Biochemist: This site mixes greasy and charged side chains across strands and loops, so a binder has to cover nonpolar surface without leaving buried charges unpaired. The target is a DUF567-domain-containing protein from Neocallimastix californiae: MELVNDRDREVTNPKNPIIAINQRFVHDKEITLLLKEKILSFSNEDYIVKDTEGISYFKCKGKAFSIRDKKFINDTDNNPILVIQNKILSLKGQMDLLDGKDNSKVIGKITPDSLLVKKKFTVQFYNKSTSNIEYVDMNCDYSGSICEVIYHEGKEETLICEITKKELEEKYALSSQDDYYIKIAPGVDSALMMAIALCFDDFKNEQTYK

The starting minibinder is: MKKRKMTKEEKRIIMILIIMNDALNARFRKKRAEGDLTAEEFAKFQDKREIILDMIDFVENNGTFADLPEFLKEVLQ

The two are predicted to dock like this:
Amino acid sequence: MELVNDRDREVTNPKNPIIAINQRFVHDKEITLLLKEKILSFSNEDYIVKDTEGISYFKCKGKAFSIRDKKFINDTDNNPILVIQNKILSLKGQMDLLDGKDNSKVIGKITPDSLLVKKKFTVQFYNKSTSNIEYVDMNCDYSGSICEVIYHEGKEETLICEITKKELEEKYALSSQDDYYIKIAPGVDSALMMAIALCFDDFKNEQTYK
Amino acid sequence: MKKRKMTKEEKRIIMILIIMNDALNARFRKKRAEGDLTAEEFAKFQDKREIILDMIDFVENNGTFADLPEFLKEVLQ
């Protein structure tokens, strides 16, 4: 019994696939990506994002590549996928998701629902599977340890991604250096969820620095 | 981030815009949870939110208090 563990809620696939960036990032099985908070904050080296089985999915460019609050995400072949532009220090607190090959093109936005209490965020994106502008909710806890990503299809609320800071992961000794587990449902664009996780980390760190 | 000192009136307007933004988003989330939100209704909520965020950005970076009340009358009727 995992009473010491937080909530390890089951993610489920949505009825309509979420294809925000590209269908190649949508998998037919659940994956869990590992993200080290401290490396993203202090490292000059590129960070390879792997799942719990050691398969590489993305490359986050190192801090020497970071310019004007931008984070660059590439695929494992170093092709640009997306750029996260951090406007968190403005009163709007908005983050823009930019196309990796054309950084003038905004492909998504992450905005706090309350500009006073930044625990809930709305992620706007174009869903290629439905041909509509759509939204997912980020619901973060007060400690900054969990962020739940919720997708709405009518009255259905689907937990499509869960981002958990690793406070209870001693049993994964080789990954004990990883600070975040990003559990992504089947049928969900993992590049979008990766961007959400990086933004969650940025929002949490902004609150810590004051 | 560049920063100018805001006047007392500008800070008051920012707080009003923040309260309006938070209220708008609360209504949006409630309506989405009820499952009755059409694509047209989504677009209308988005338009209103973007206007409020643009007004916050305007006041933060450029604004004079004299200009802002006119925009508020037009947007928030």

Structural biologist: Every structure and effect here comes from prediction, with no binding measured. The binder has 77 residues, so any higher number belongs to the target.

Biochemist: What does N21→H do in the binder's first helix?

Structural biologist: It is expected to enhance affinity. The starting design has no reliable placement, whereas this variant docks with H21 against the target's L115. The ring plausibly covers leucine better than a small amide can. This becomes the running best.

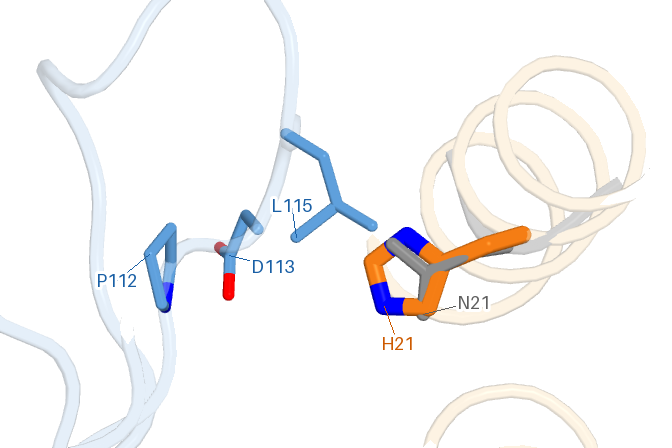
N21→H near the target's P112, D113 and L115, with the old side chain gray, the new one orange and target residues blue. Throughout, dashed lines are the polar contacts of just the one model drawn; the text counts only contacts that most of the models share.

Biochemist: And Q46→M, in the second helix?

Structural biologist: It is predicted to be tolerated, with no clear gain. Methionine keeps glutamine's contact with the target's Y135 and adds T122, but the binder's N25 loses its hydrogen bonds to D113. The changes may cancel, and Q46 stays.

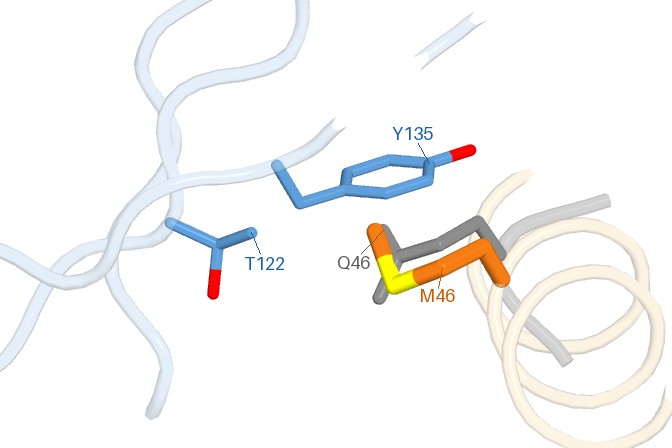
Q46→M beside the target's T122 and Y135.

Biochemist: What about N25→D with E60→M?

Structural biologist: The pair is predicted to weaken binding greatly, leaving the docking uncertain. Aspartate would put a negative charge beside the target's D113, where N25 hydrogen-bonds. Methionine cannot reproduce E60's hydrogen bond to the L91 backbone. Either could be responsible.

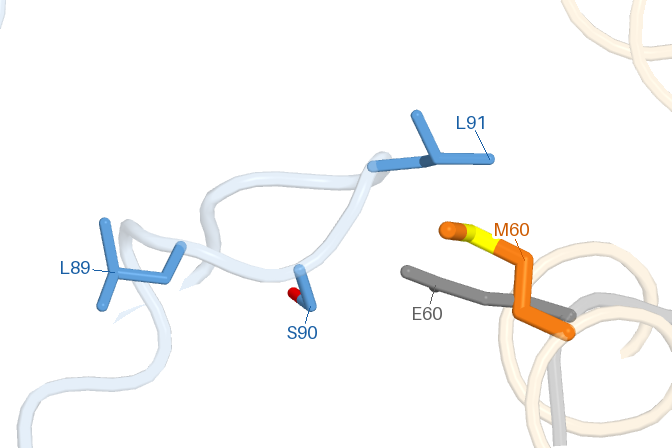
E60→M laid onto the earlier pose, near the target's L89, S90 and L91.

Biochemist: How do N25→G, R32→I and L68→M fare together?

Structural biologist: They are expected to reduce affinity, and no dependable pose emerges. Besides removing N25's side chain, they sacrifice R32's salt bridge with the target's D137 and its hydrogen bond to the Y135 backbone, which isoleucine cannot replace. L68, in a loop, has no lasting target contact. The effects cannot be separated.

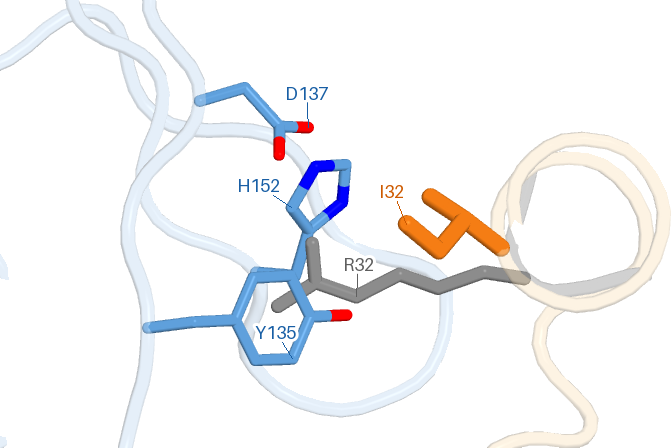
R32→I with the target's Y135, D137 and H152.

Biochemist: And E34→K, Q46→A and E50→M?

Structural biologist: This variant is predicted to be damaging, again without a settled placement. E50's salt bridge to the target's K109 is forfeited, alanine offers Y135 less surface than Q46, and position 34 turns positive near K155. Any of these might contribute.

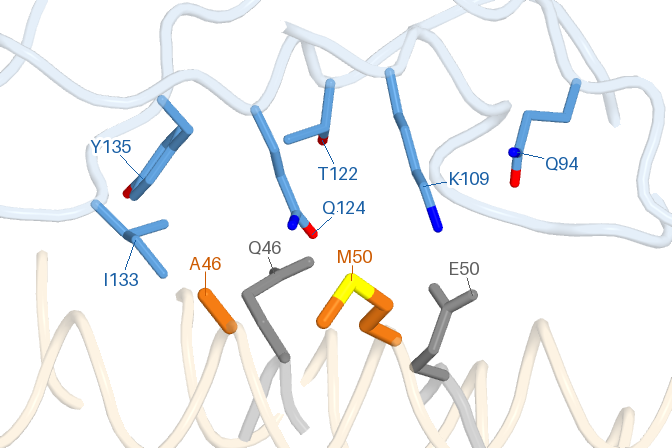
E50→M and Q46→A among the target's Q94, K109, T122, Q124 and Y135.

Biochemist: What does N25→G do alone?

Structural biologist: It is predicted to strengthen binding. Glycine gives up asparagine's hydrogen bonds and only grazes the target's D113, but its neighbours gain: H21 reaches D113, D22 hydrogen-bonds to the L116 backbone, and R29 meets K120. Removing the side chain may let the helix settle more snugly. This is the new running best, and it suggests the earlier triple containing glycine suffered from its other mutations.

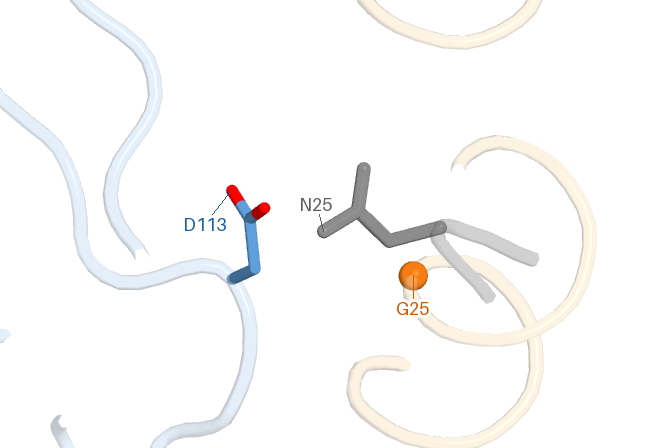
N25→G opposite the target's D113.

Biochemist: What happens with I14→V, R32→Q and D57→Q?

Structural biologist: Together they are predicted to be advantageous, and all are carried forward. Q32 trades arginine's salt bridge for hydrogen bonds to the target's Y135, D137 and H152, helped by an amide that both donates and accepts. Q57 bonds to the K87 backbone, where D57 lay against K92, and V14 loses touch with L91. The pose also shifts, bringing the binder's F28 and L37 onto Y135, so no single mutation earns the credit.

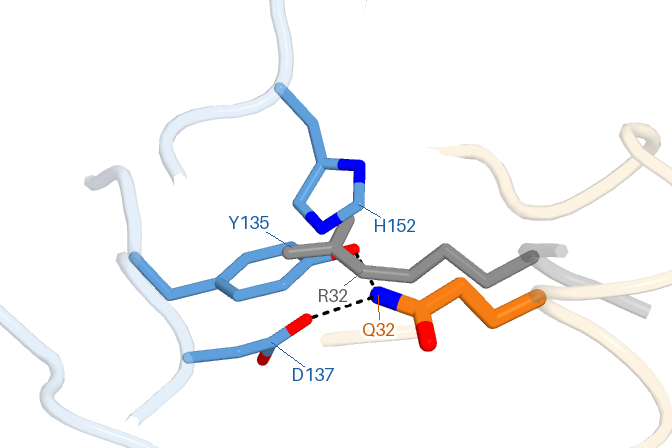
R32→Q with the target's Y135, D137 and H152.

Biochemist: How about K2→M, R29→Y and F42→M?

Structural biologist: Affinity is expected to drop sharply. R29 forms salt bridges with the target's D113 and D137 and hydrogen-bonds to T122 and the F121 backbone; of these partners, tyrosine keeps only D113. F42 covers T122, Q124 and Y135, while methionine reaches just Y135. Position 2 stays off the interface, so the other losses are likelier causes.

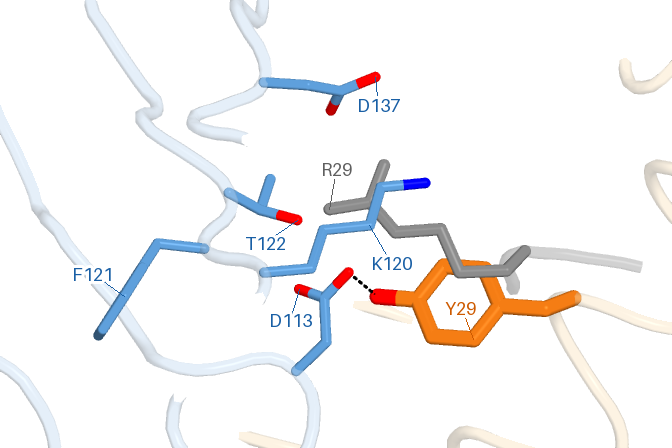
R29→Y among the target's D113, K120, F121, T122 and D137.

Biochemist: And F28→Q, R29→K and I56→Y?

Structural biologist: They are predicted to be severely damaging. Lysine retains the salt bridges but misses the target's F121 backbone, and Q28 leaves Y135 and merely brushes T122. Y56 adds L91 to its I88 contact. Keeping the charge at 29 is evidently insufficient in this combination.

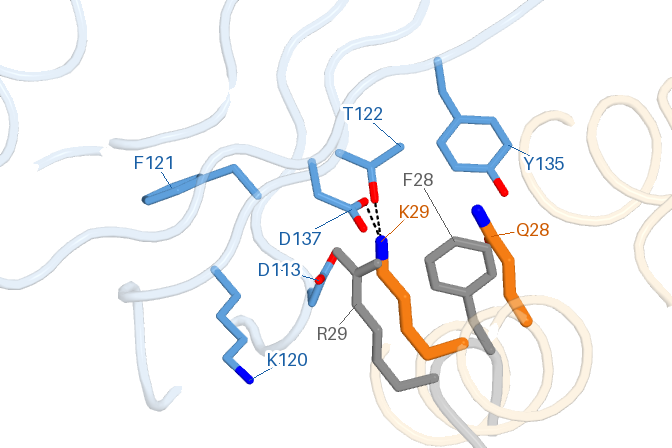
R29→K and F28→Q near the target's D113, F121, T122, Y135 and D137.

Biochemist: What of H21→L, Q57→K and E60→D?

Structural biologist: Predicted binding weakens greatly, and the placement becomes unreliable. Leucine removes the ring against the target's L115, lysine brings positive charge near K87, and the shorter aspartate may fall short of S90, E60's hydrogen-bond partner. Each is only a possible cause.

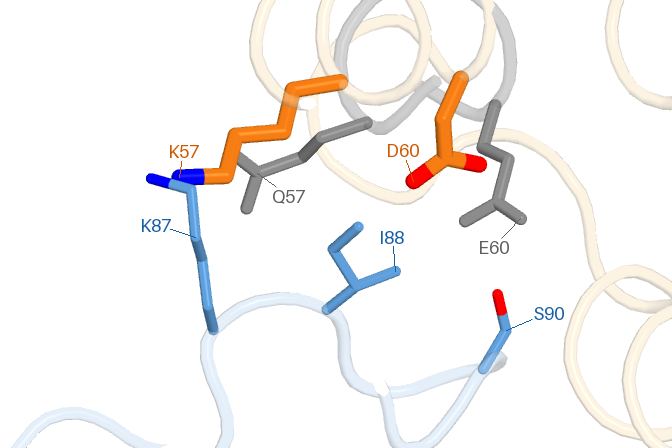
Q57→K and E60→D laid onto the earlier pose, near the target's K87, I88 and S90.

Biochemist: What does R29→K do by itself?

Structural biologist: It is expected to reduce affinity. Here lysine makes only glancing contact with the target's D113, while F28 and Q32 lose their hold on Y135. Arginine's broad guanidinium can engage several partners at once, which probably explains why the same charge on lysine is not enough.

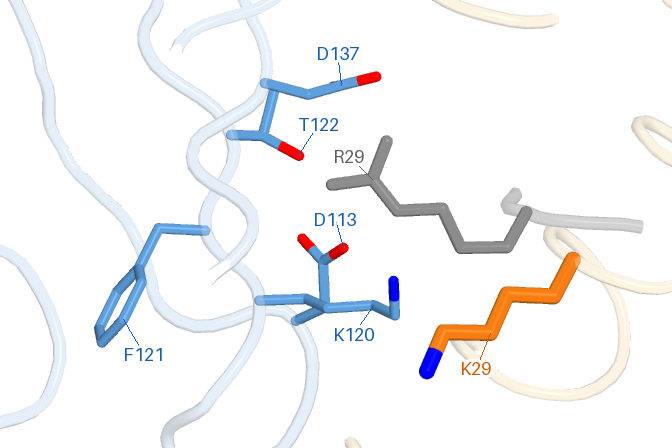
R29→K with the target's D113, K120, F121, T122 and D137.

Biochemist: And F28→Y?

Structural biologist: The added hydroxyl is predicted to be damaging. Tyrosine hydrogen-bonds to the target's D113 and T122 but leaves Y135. R29 also loses its bond to the F121 backbone, and Q32 its bonds to Y135 and D137. The new bonds seem to come at the expense of the surrounding network.

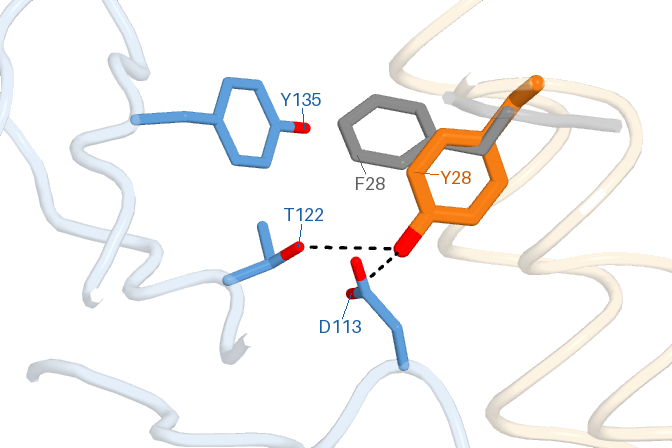
F28→Y among the target's D113, T122 and Y135.

Biochemist: What about K3→R, in the binder's opening loop?

Structural biologist: Expected affinity is essentially unchanged. Unlike lysine, arginine reaches the target, touching S90 and hydrogen-bonding to the L89 backbone. Contacts from a potentially mobile end may be worth little, and K3 stays.

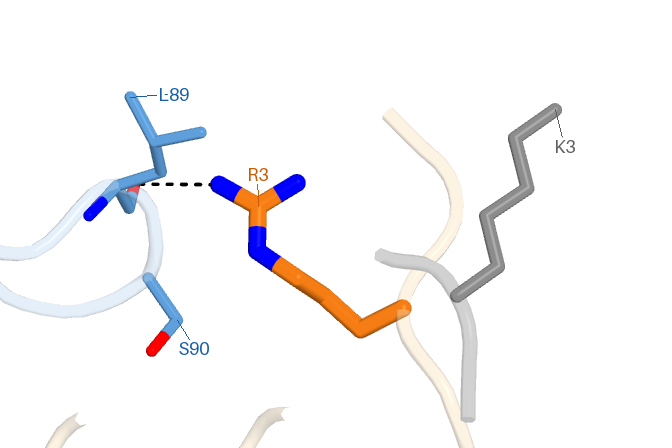
K3→R near the target's L89 and S90.

Biochemist: And E50→Q?

Structural biologist: It is predicted to be tolerated, but is not adopted. Salt bridges with the target's K87 and K109 give way to hydrogen bonds with Q94 and K109. Neutralizing the side chain also removes a like charge near D96, which may offset the loss.

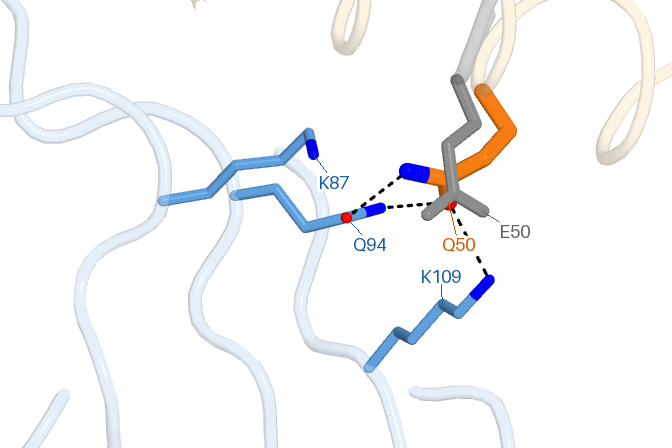
E50→Q with the target's K87, Q94 and K109.

Biochemist: How does R29→L fare?

Structural biologist: It is predicted to weaken binding drastically, with no trustworthy pose remaining. Leucine offers neither charge nor hydrogen bonds, so it would presumably leave the target's D113 and D137 without a key partner.

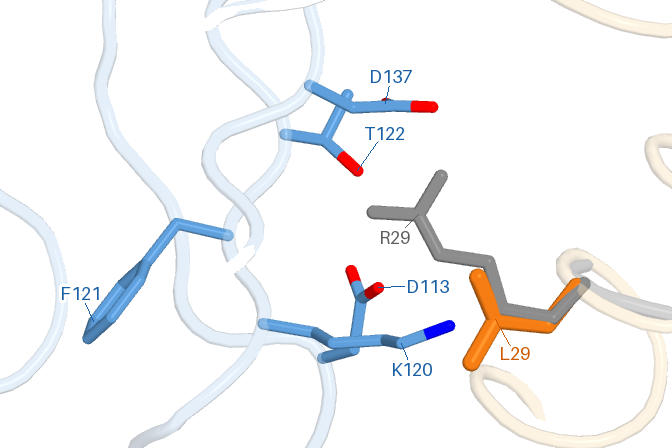
R29→L with the target's D113, K120, F121, T122 and D137.

Biochemist: And K2→R with R29→Y?

Structural biologist: This pair is expected to reduce affinity. Tyrosine hydrogen-bonds to the target's D113 and T122 but cannot form salt bridges, and position 2 again stays clear. The drop is smaller than in the earlier Y29 variant, hinting that F42→M added harm there, although position 2 also differs.

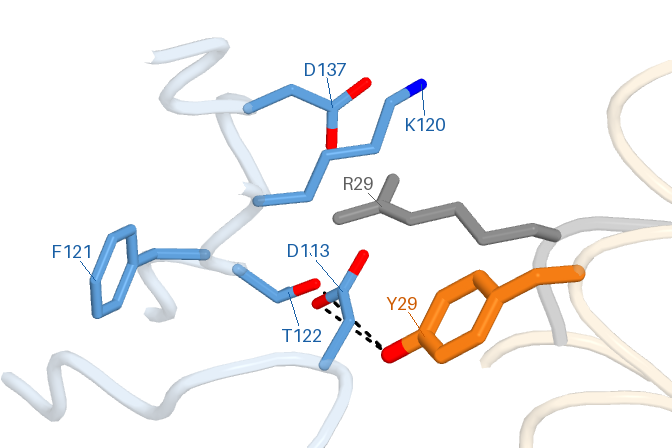
R29→Y near the target's D113, K120, F121, T122 and D137.

Biochemist: What do H21→F and F28→R do?

Structural biologist: They are predicted to strengthen binding, and both are kept. F21 extends histidine's contact with the target's L115 to T111. R28 still lies against Y135, unlike glutamine or tyrosine there, while adding salt bridges to D113 and D137 and a hydrogen bond to T122. R29 gives up its T122 bond but gains N139 and the M138 backbone. Both mutations look chemically suitable, but neither is tested alone.

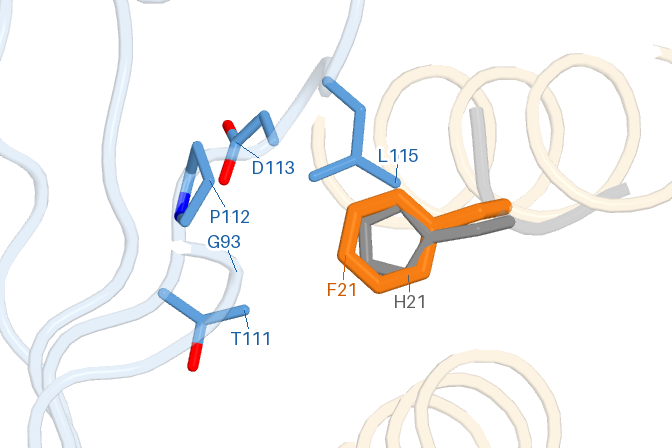
H21→F near the target's T111, P112, D113 and L115.

Biochemist: Where does that leave the design?

Structural biologist: That variant is the overall best, with a confidently modelled interface and far stronger predicted binding than the start. It carries I14→V, N21→F, N25→G, F28→R, R32→Q and D57→Q: MKKRKMTKEEKRIVMILIIMFDALGARRRKKQAEGDLTAEEFAKFQDKREIILDMIQFVENNGTFADLPEFLKEVLQ

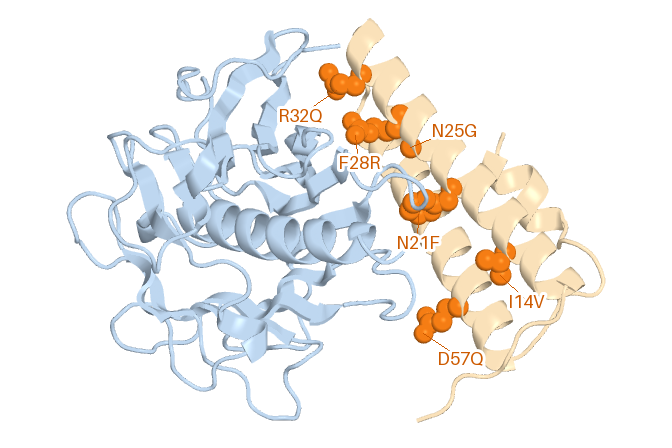
The final complex, with the target pale blue, the binder pale orange and side chains that differ from the start as orange spheres.

Biochemist: So what does this target want from a binder?

Structural biologist: The predictions favor arginine at binder position 29, facing the target's D113 and D137, with glycine at 25 apparently making room. They favor a ring at 21 against L115, and the best design pairs it with an arginine at 28 that joins the acidic patch while still touching Y135. Q32 hydrogen-bonds to Y135 and H152, and L37 and F42 help cover Y135.

Toward the target's loops, the binder's I18, L53 and I56 supply nonpolar contacts, while D22 and R49 bond to backbone, D54 pairs with K87, and E60 bonds to S90. These roles rest on modelled contacts rather than isolated mutations. Position 50 accepts glutamate or glutamine near K109.

The predictions argue against lysine, leucine or tyrosine at 29 and tyrosine at 28, and, less certainly, against an acid at 25 or losing the ring at 42. Above all, they disfavor new contacts that disrupt the network around the target's D113, Y135 and D137.